Scientist: The target is the Flavobacterium nucleoid-associated protein GCM10011343_12430.

Target sequence: MFGDLMGMMGKLKEAQQKIEATKKQLDHVLIDEQSNDGLLKVTLTANRTIKSIEVDASLLGDKDQLEDYLVLVINKAITRATQINEAELAAVAKEGMPNLPGMDQFR

Starting binder: SQDEVEEEALRRVLELFEEIIRLEENNGSREALDRARDAVRRMRDIILRYERDGEMSPIYAAFLLSNLLYLLIFVEELLAERDDDDDDRRRRR

Computed backbone of the complex, before any changes:
């Protein structure tokens, strides 16, 4: 059907705008992560910008231990932020996908 | 960055939509439609490569590829109409 190419382009443009808006909104989504014992806490955005790191004084006496805590908690925080980021962007991207003939055979 | 690749790729896909709309509106030649079809296929191949190489996220690639497939089907239908019109003129002589 030829008659909906303009409509599909409109949906694509709307999806572009929503994706861009969502990327900006994700700068304001804060994620708090911590070590299992709560001695190290990291706050970052869903775009993976670190906002703060809080270190319990008990960790300051052992440099190698502090470094291990930092690696663990920061990687955990990045993983969670990435999951939230990807889920939000996927939701808006799917709104811009056309309903193609034959693509609905998975009913 | 992924963001830059994704934004540029989307811009190029929109340009293909606009070109094909103009070809439909202006009764573009078979040759112009053939070139547009080739451009859509090349963009599809570029996006598949971006995804394979990790330069584009899988969901963003799926988003663009589904739109390119829609566009490809549209151009193929225009080309088929050109073939039917040529056959009709030949038979009416």
């Amino acid at each position: 059907m030829f008659g909906d190419l303009m409509g599909m382009m409109g949906k694509l443009k709307e999806a572009q705008q929503k994706i861009e808006a969502t990327k900006k909104q994700l700068d304001h989504v804060l994620i708090d992560e911590q070590s299992n014992d709560g001695l190290l806490k990291v706050t970052l955005t869903a775009n993976r910008t670190i906002k703060s790191i809080e270190v319990d004084a008990s960790l300051l006496g052992d440099k190698d231990q502090l470094e291990d805590y930092l690696v663990l908690v920061i990687n955990k925080a990045i993983t969670r932020a990435t999951q939230i980021n990807e889920a939000e962007l996927a939701a808006v991207a799917k709104e811009g996908m056309p309903n193609l003939p034959g693509m609905d055979q998975f009913r | 960055s992924q963001d830059e690749v994704e934004e540029e790729a989307l811009r190029r896909v929109l340009e293909l939509f606009e070109e094909i709309i103009r070809l439909e509106e202006n009764n573009g030649s078979r040759e112009a439609l053939d070139r547009a079809r080739d451009a859509v296929r090349r963009m599809r191949d570029i996006i598949l490569r971006y995804e394979r190489d990790g330069e584009m996220s899988p969901i963003y690639a799926a988003f663009l590829l589904s739109n390119l497939l829609y566009l490809l089907i549209f151009v193929e239908e225009l080309l088929a109409e050109r073939d039917d019109d040529d056959d009709d003129r030949r038979r009416r002589r």

All structures and binding effects here are computed, not measured, and may be mistaken.

What happens with leucine in place of Glu6 and glutamine in place of Asn67 in the binder?

Colleague: The ranking hardly moves, so the starting design stays. Leu6, in helix 1, gives up a salt bridge to target Lys23. Gln67, in helix 3, keeps the hydrogen bond to the target's Gly96 backbone. Elsewhere, contacts form with target Phe106 and Arg107.

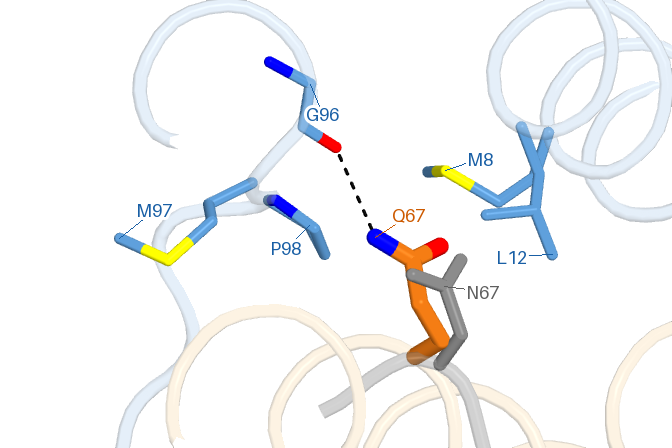
Glutamine (orange) in place of Asn67 (gray), with target residues including Leu12 and Gly96 in blue. Only one of the repeated predictions is pictured each time, with dashes for its possible hydrogen bonds; the text counts only contacts that most of the models share.

Scientist: And isoleucine in place of Phe63, with leucine in place of Asn67?

Colleague: That variant ranks far lower, with no reliable binding arrangement predicted. Phe63, in helix 3, lies against target Leu12, Ala15, Ile19 and Gly96. Isoleucine may fit there poorly, and leucine's side chain cannot make Asn67's hydrogen bond.

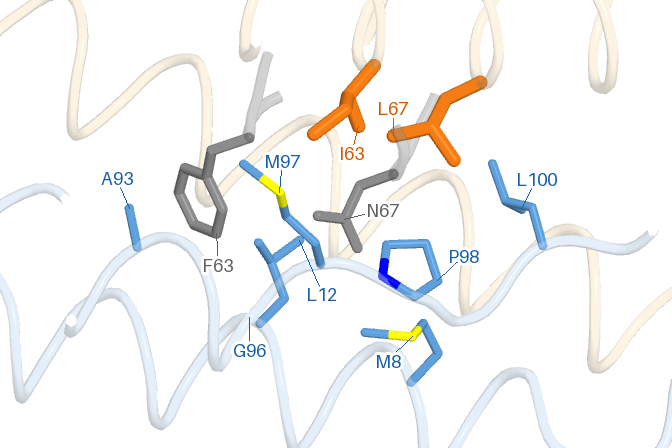
Isoleucine and leucine in place of Phe63 and Asn67, overlaid on the earlier pose near target Leu12 and Gly96.

Scientist: What about threonine in place of Ile21 and tyrosine in place of Leu71?

Colleague: The modelled interface deteriorates sharply, leaving the binder's placement uncertain. Ile21 in helix 1 and Leu71 in helix 3 both meet target Leu5, and Ile21 also reaches Met6 and Met9. This greasy patch probably tolerates added polarity or bulk badly.

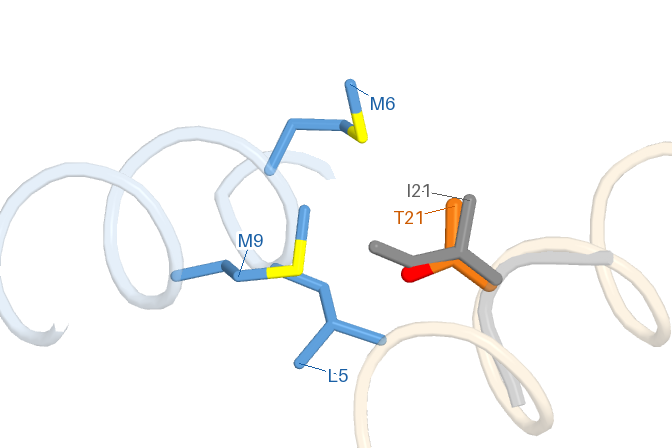
Threonine in place of Ile21, overlaid on the earlier pose beside target Leu5, Met6 and Met9.

Scientist: Threonine in place of Leu10, with leucine in place of Asn67?

Colleague: Much lower, with no dependable pose. Leu10, in helix 1, rests on target Leu12 and Gln16, which threonine may be too short to cover. Both Leu67 variants fare badly, though neither isolates that mutation.

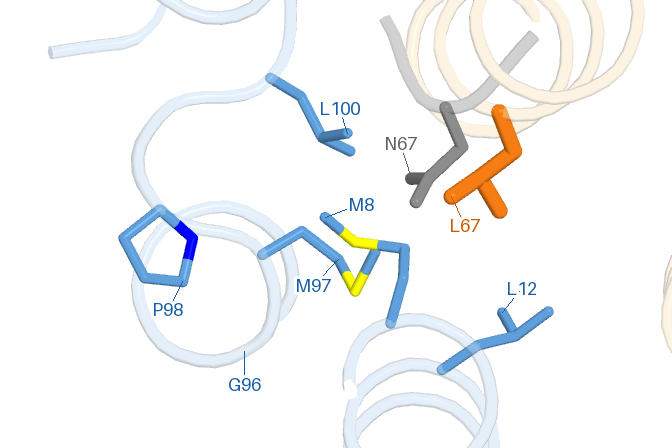
Leucine in place of Asn67, near target Leu12 and Gly96.

Scientist: How does tryptophan in place of Phe63 do with leucine in place of Phe74?

Colleague: It ranks lower. Trp63 adds contacts with target Ala93 and Met97, but binder Asn67 loses its hydrogen bond, perhaps displaced by the larger ring. Further along helix 3, Leu74 trades target Phe2 for Met1.

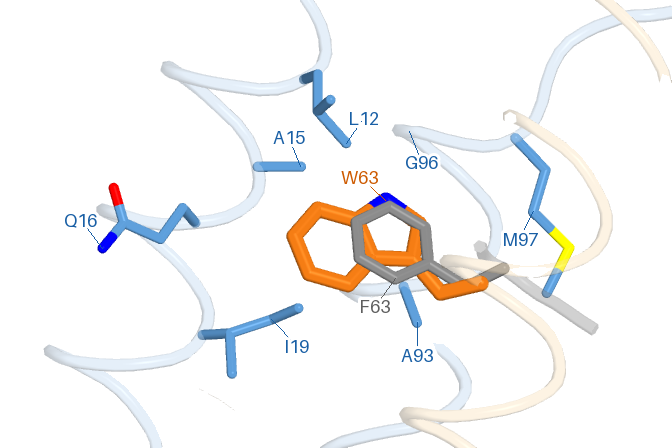
Tryptophan in place of Phe63, among target Leu12, Ala93 and Met97.

Scientist: Histidine in place of Glu24 and threonine in place of Phe74?

Colleague: The modelled interface improves, making this the best design so far. His24, in helix 1, meets target Phe2, whereas glutamate had no stable partner. Thr74 releases Phe2 but keeps target Leu5, so the mutations may complement each other. Helix 2 also gains contacts with target Phe106 and Arg107, though those appear in the first variant without a net benefit.

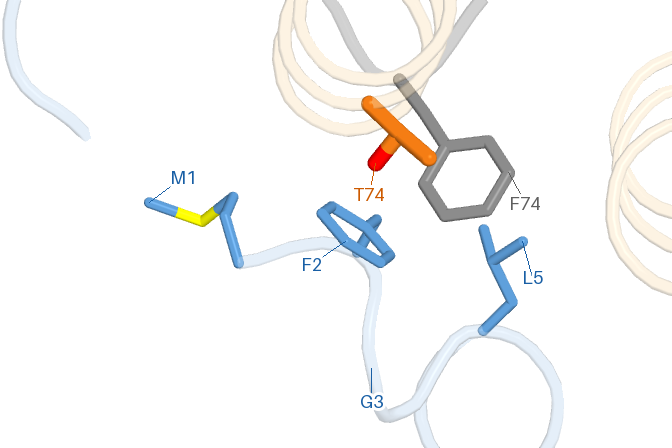
Threonine in place of Phe74, near target Phe2 and Leu5.

Scientist: On that design, what about leucine in place of Phe63 and alanine in place of Arg82?

Colleague: This ranks higher, and both mutations carry forward. Leu63 keeps target Leu12, Ala15, Gly96 and Met97 while releasing Ile19 and Ala93, and binder Ala62 now reaches Met97. A smaller hydrophobic side chain may let helix 3 settle better. Position 82 has no lasting target contact either way, but could contribute indirectly.

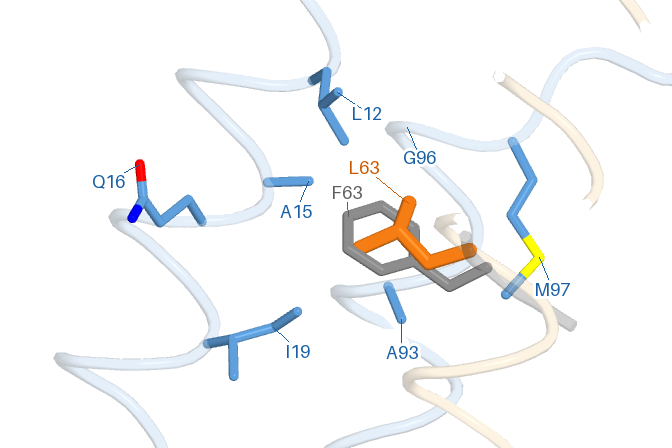
Leucine in place of Phe63, among target Leu12, Ala15 and Met97.

Scientist: Leucine in place of Ile20 and glutamate in place of Asp53?

Colleague: The result is about level, so neither is kept. Both are conservative: position 20 in helix 1 still touches target Leu5, and position 53 in helix 2 stays out of the interface.

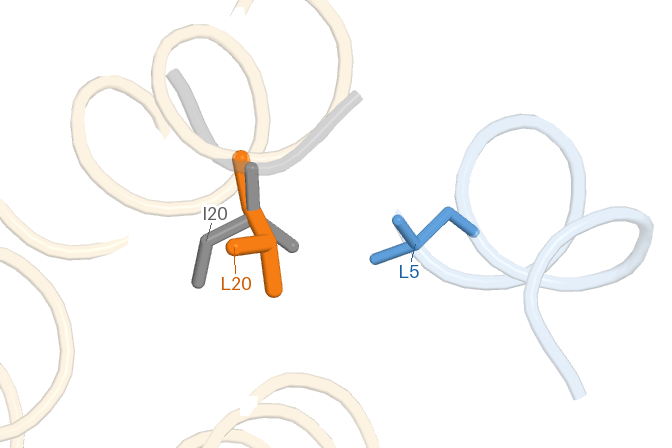
Leucine in place of Ile20, beside target Leu5.

Scientist: What follows from phenylalanine in place of Tyr70 and lysine in place of Glu77?

Colleague: The variant ranks far lower, and the binder sits differently. In helix 3, Tyr70 lies against target Leu5, Met8 and Leu100, while Glu77 grazes Met1. Neither replacement holds a consistent contact.

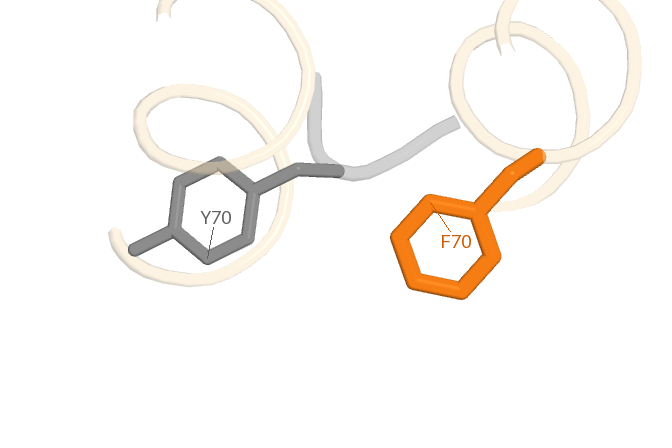
Phenylalanine in place of Tyr70, with the old binder overlaid on the new pose and no target residue close enough to draw.

Scientist: And lysine in place of Glu25, with phenylalanine in place of Tyr70?

Colleague: The ranking is essentially unchanged, and the best design so far stands. Phe70 keeps tyrosine's three partners, and position 25 in helix 1 engages nothing on the target. The hydroxyl seems dispensable, which points to the charge reversal at 77 as the previous variant's likely problem.

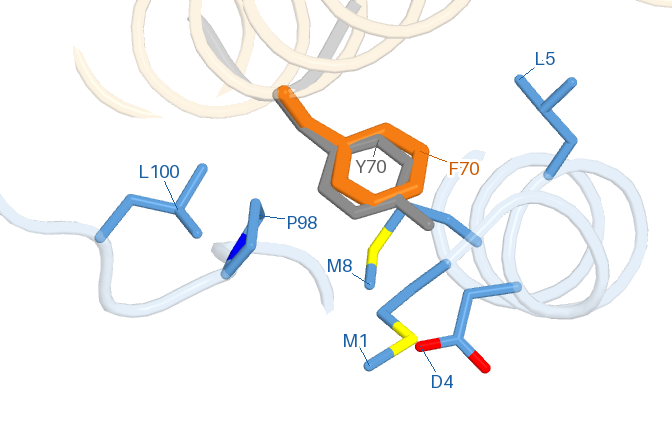
Phenylalanine in place of Tyr70, among target Leu5, Met8 and Leu100.

Scientist: Alanine in place of His24 and valine in place of Leu63?

Colleague: The modelled interface deteriorates. Ala24 loses target Phe2, and Val63 touches target Ala93 and Met97 but no longer Leu12, Ala15 or Gly96. Both side chains may be too short.

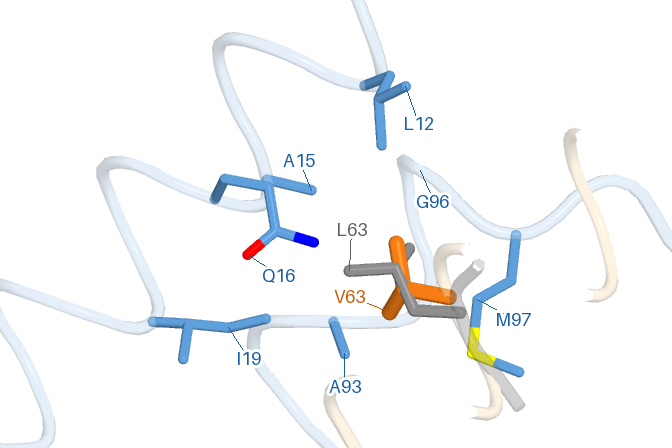
Valine in place of Leu63, near target Leu12, Ala93 and Met97.

Scientist: How about tryptophan in place of Asp3 and aspartate in place of Glu51?

Colleague: It ranks much lower, and no trustworthy complex emerges. Asp3 in helix 1 forms a salt bridge with target Lys23, as Glu51 in helix 2 does with target Arg107. Tryptophan removes one charge, and aspartate may hold the other out of reach.

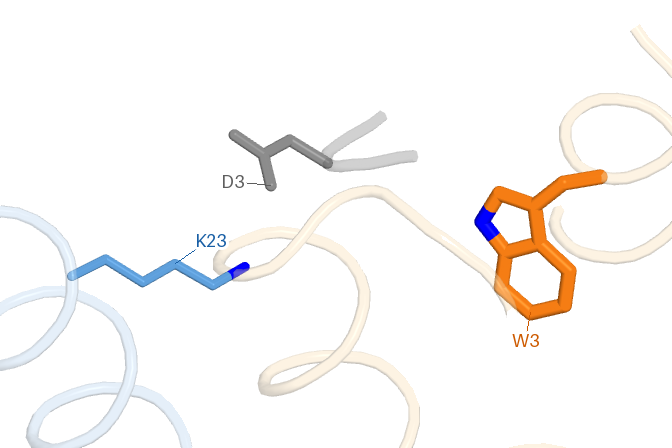
Tryptophan in place of Asp3, overlaid on the earlier pose beside target Lys23.

Scientist: Asparagine in place of Asp3 and valine in place of Leu72?

Colleague: Again far lower, with the docking unresolved. Asparagine lacks the charge that pairs with target Lys23, and valine shortens a helix 3 side chain that meets target Phe106. Losing Asp3 is common to this variant and the previous one, which suggests, without proving, that it matters.

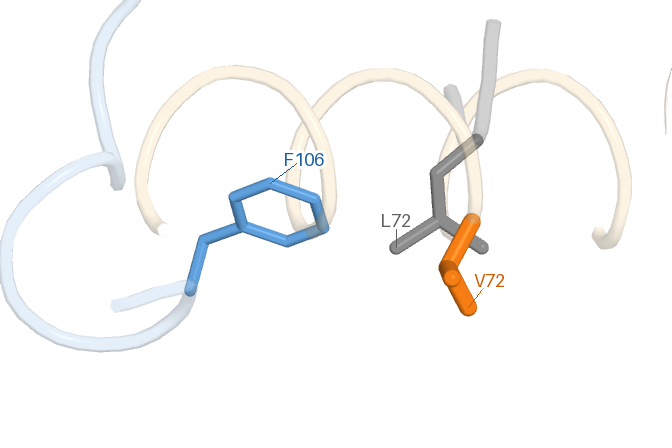
Valine in place of Leu72, overlaid on the earlier pose beside target Phe106.

Scientist: What do histidine in place of Leu10 and isoleucine in place of Asn67 give?

Colleague: A lower rank. His10 keeps leucine's partners and adds a hydrogen bond to the target's Leu12 backbone. Ile67 touches target Leu12 and Pro98 but cannot bond to Gly96, a loss that may outweigh the gain.

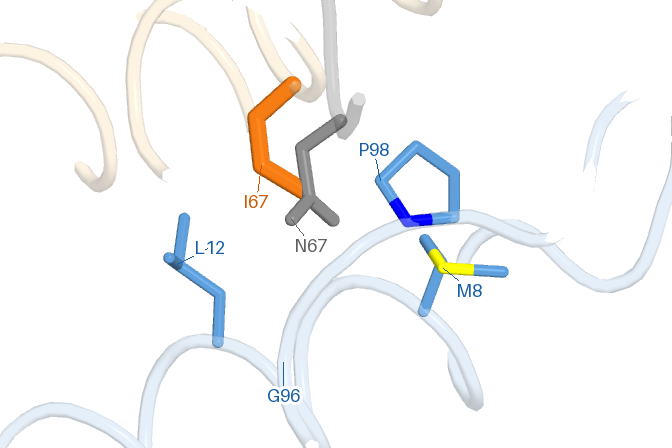
Isoleucine in place of Asn67, near target Leu12, Gly96 and Pro98.

Scientist: Glutamine in place of Glu6 and methionine in place of Arg44?

Colleague: Here the modelled interface deteriorates. Neutral Gln6 only brushes target Lys23, losing the salt bridge, and Met44 in helix 2 drops arginine's contact with target Phe106. Neighbouring contacts with target Arg107 also go. Since the first variant loses Glu6 without a net penalty, position 44 may matter more.

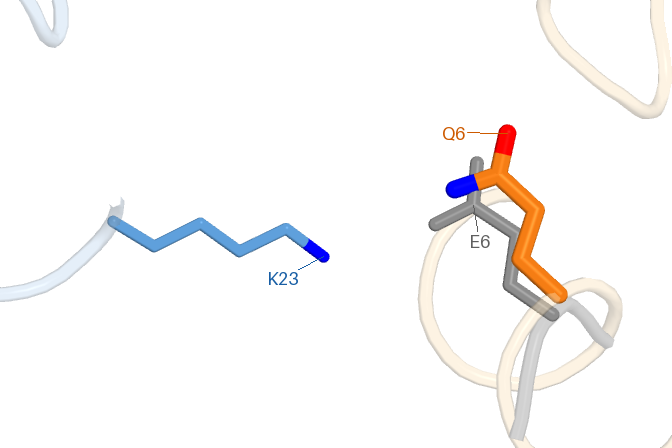
Glutamine in place of Glu6, beside target Lys23.

Scientist: And tyrosine in place of Leu65, with methionine in place of Ile73?

Colleague: This pair in helix 3 ranks lower. Met73 meets target Leu100 more fully, but Tyr65 loses leucine's contacts with target Phe106 and Arg107, and helix 2 loses contacts with both too. The larger ring may dislodge the target's tail.

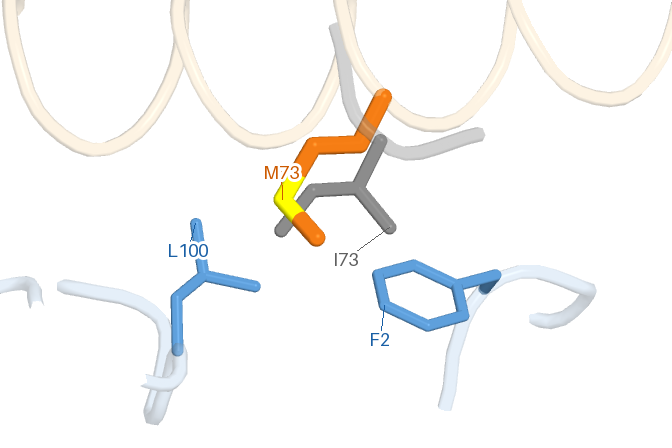
Methionine in place of Ile73, near target Phe2 and Leu100.

Scientist: Leucine in place of Glu51 and alanine in place of Glu77?

Colleague: The variant ranks lower. Ala77 picks up target Phe2, but Leu51 forfeits the salt bridge to target Arg107, which also parts from binder Leu65. The new contacts apparently fail to make up for that charge pair.

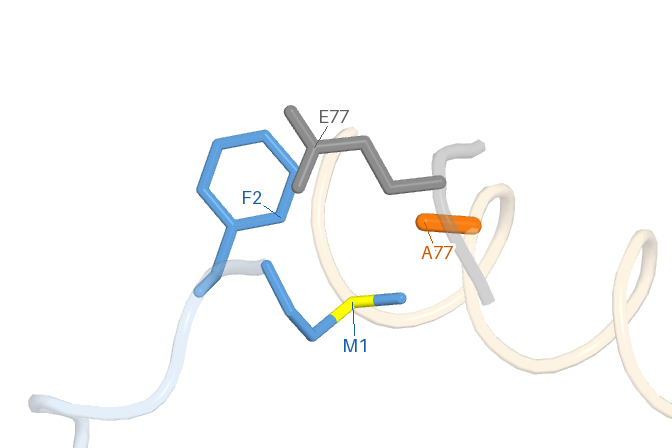
Alanine in place of Glu77, near target Met1 and Phe2.

Scientist: Which design is best overall?

Colleague: The one with histidine in place of Glu24, leucine in place of Phe63, threonine in place of Phe74 and alanine in place of Arg82. It ranks far higher than the start, with a confidently predicted interface.

Final sequence: SQDEVEEEALRRVLELFEEIIRLHENNGSREALDRARDAVRRMRDIILRYERDGEMSPIYAALLLSNLLYLLITVEELLAEADDDDDDRRRRR

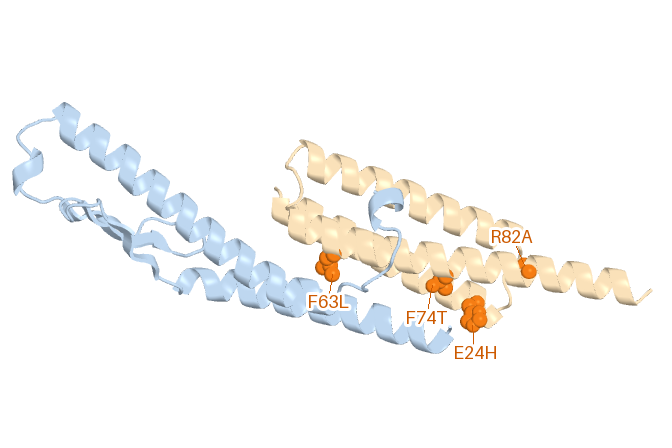
The final complex, with the target pale blue, the binder pale orange and the mutated side chains as orange spheres.

Scientist: What does this target want from a binder?

Colleague: The predictions favor a broad hydrophobic face with a few polar anchors, though paired mutations leave individual roles inferred. Binder Leu10, Phe17, Ile21 and an aromatic ring at 70 cover the target helix bearing Leu5, Met8, Met9 and Leu12. Leucine suits position 63, and histidine at 24 works alongside threonine at 74. Binder Arg44, Leu65 and Leu72 hold target Phe106.

The favored anchors are an amide at 67 for the target's Gly96 backbone, aspartate at 3 for its Lys23, and glutamate at 51 for its Arg107. The predictions argue against removing those anchors, making positions 10 or 21 polar, placing tryptophan or a beta-branched residue at 63, introducing tyrosine at 65 or 71, or putting lysine at 77.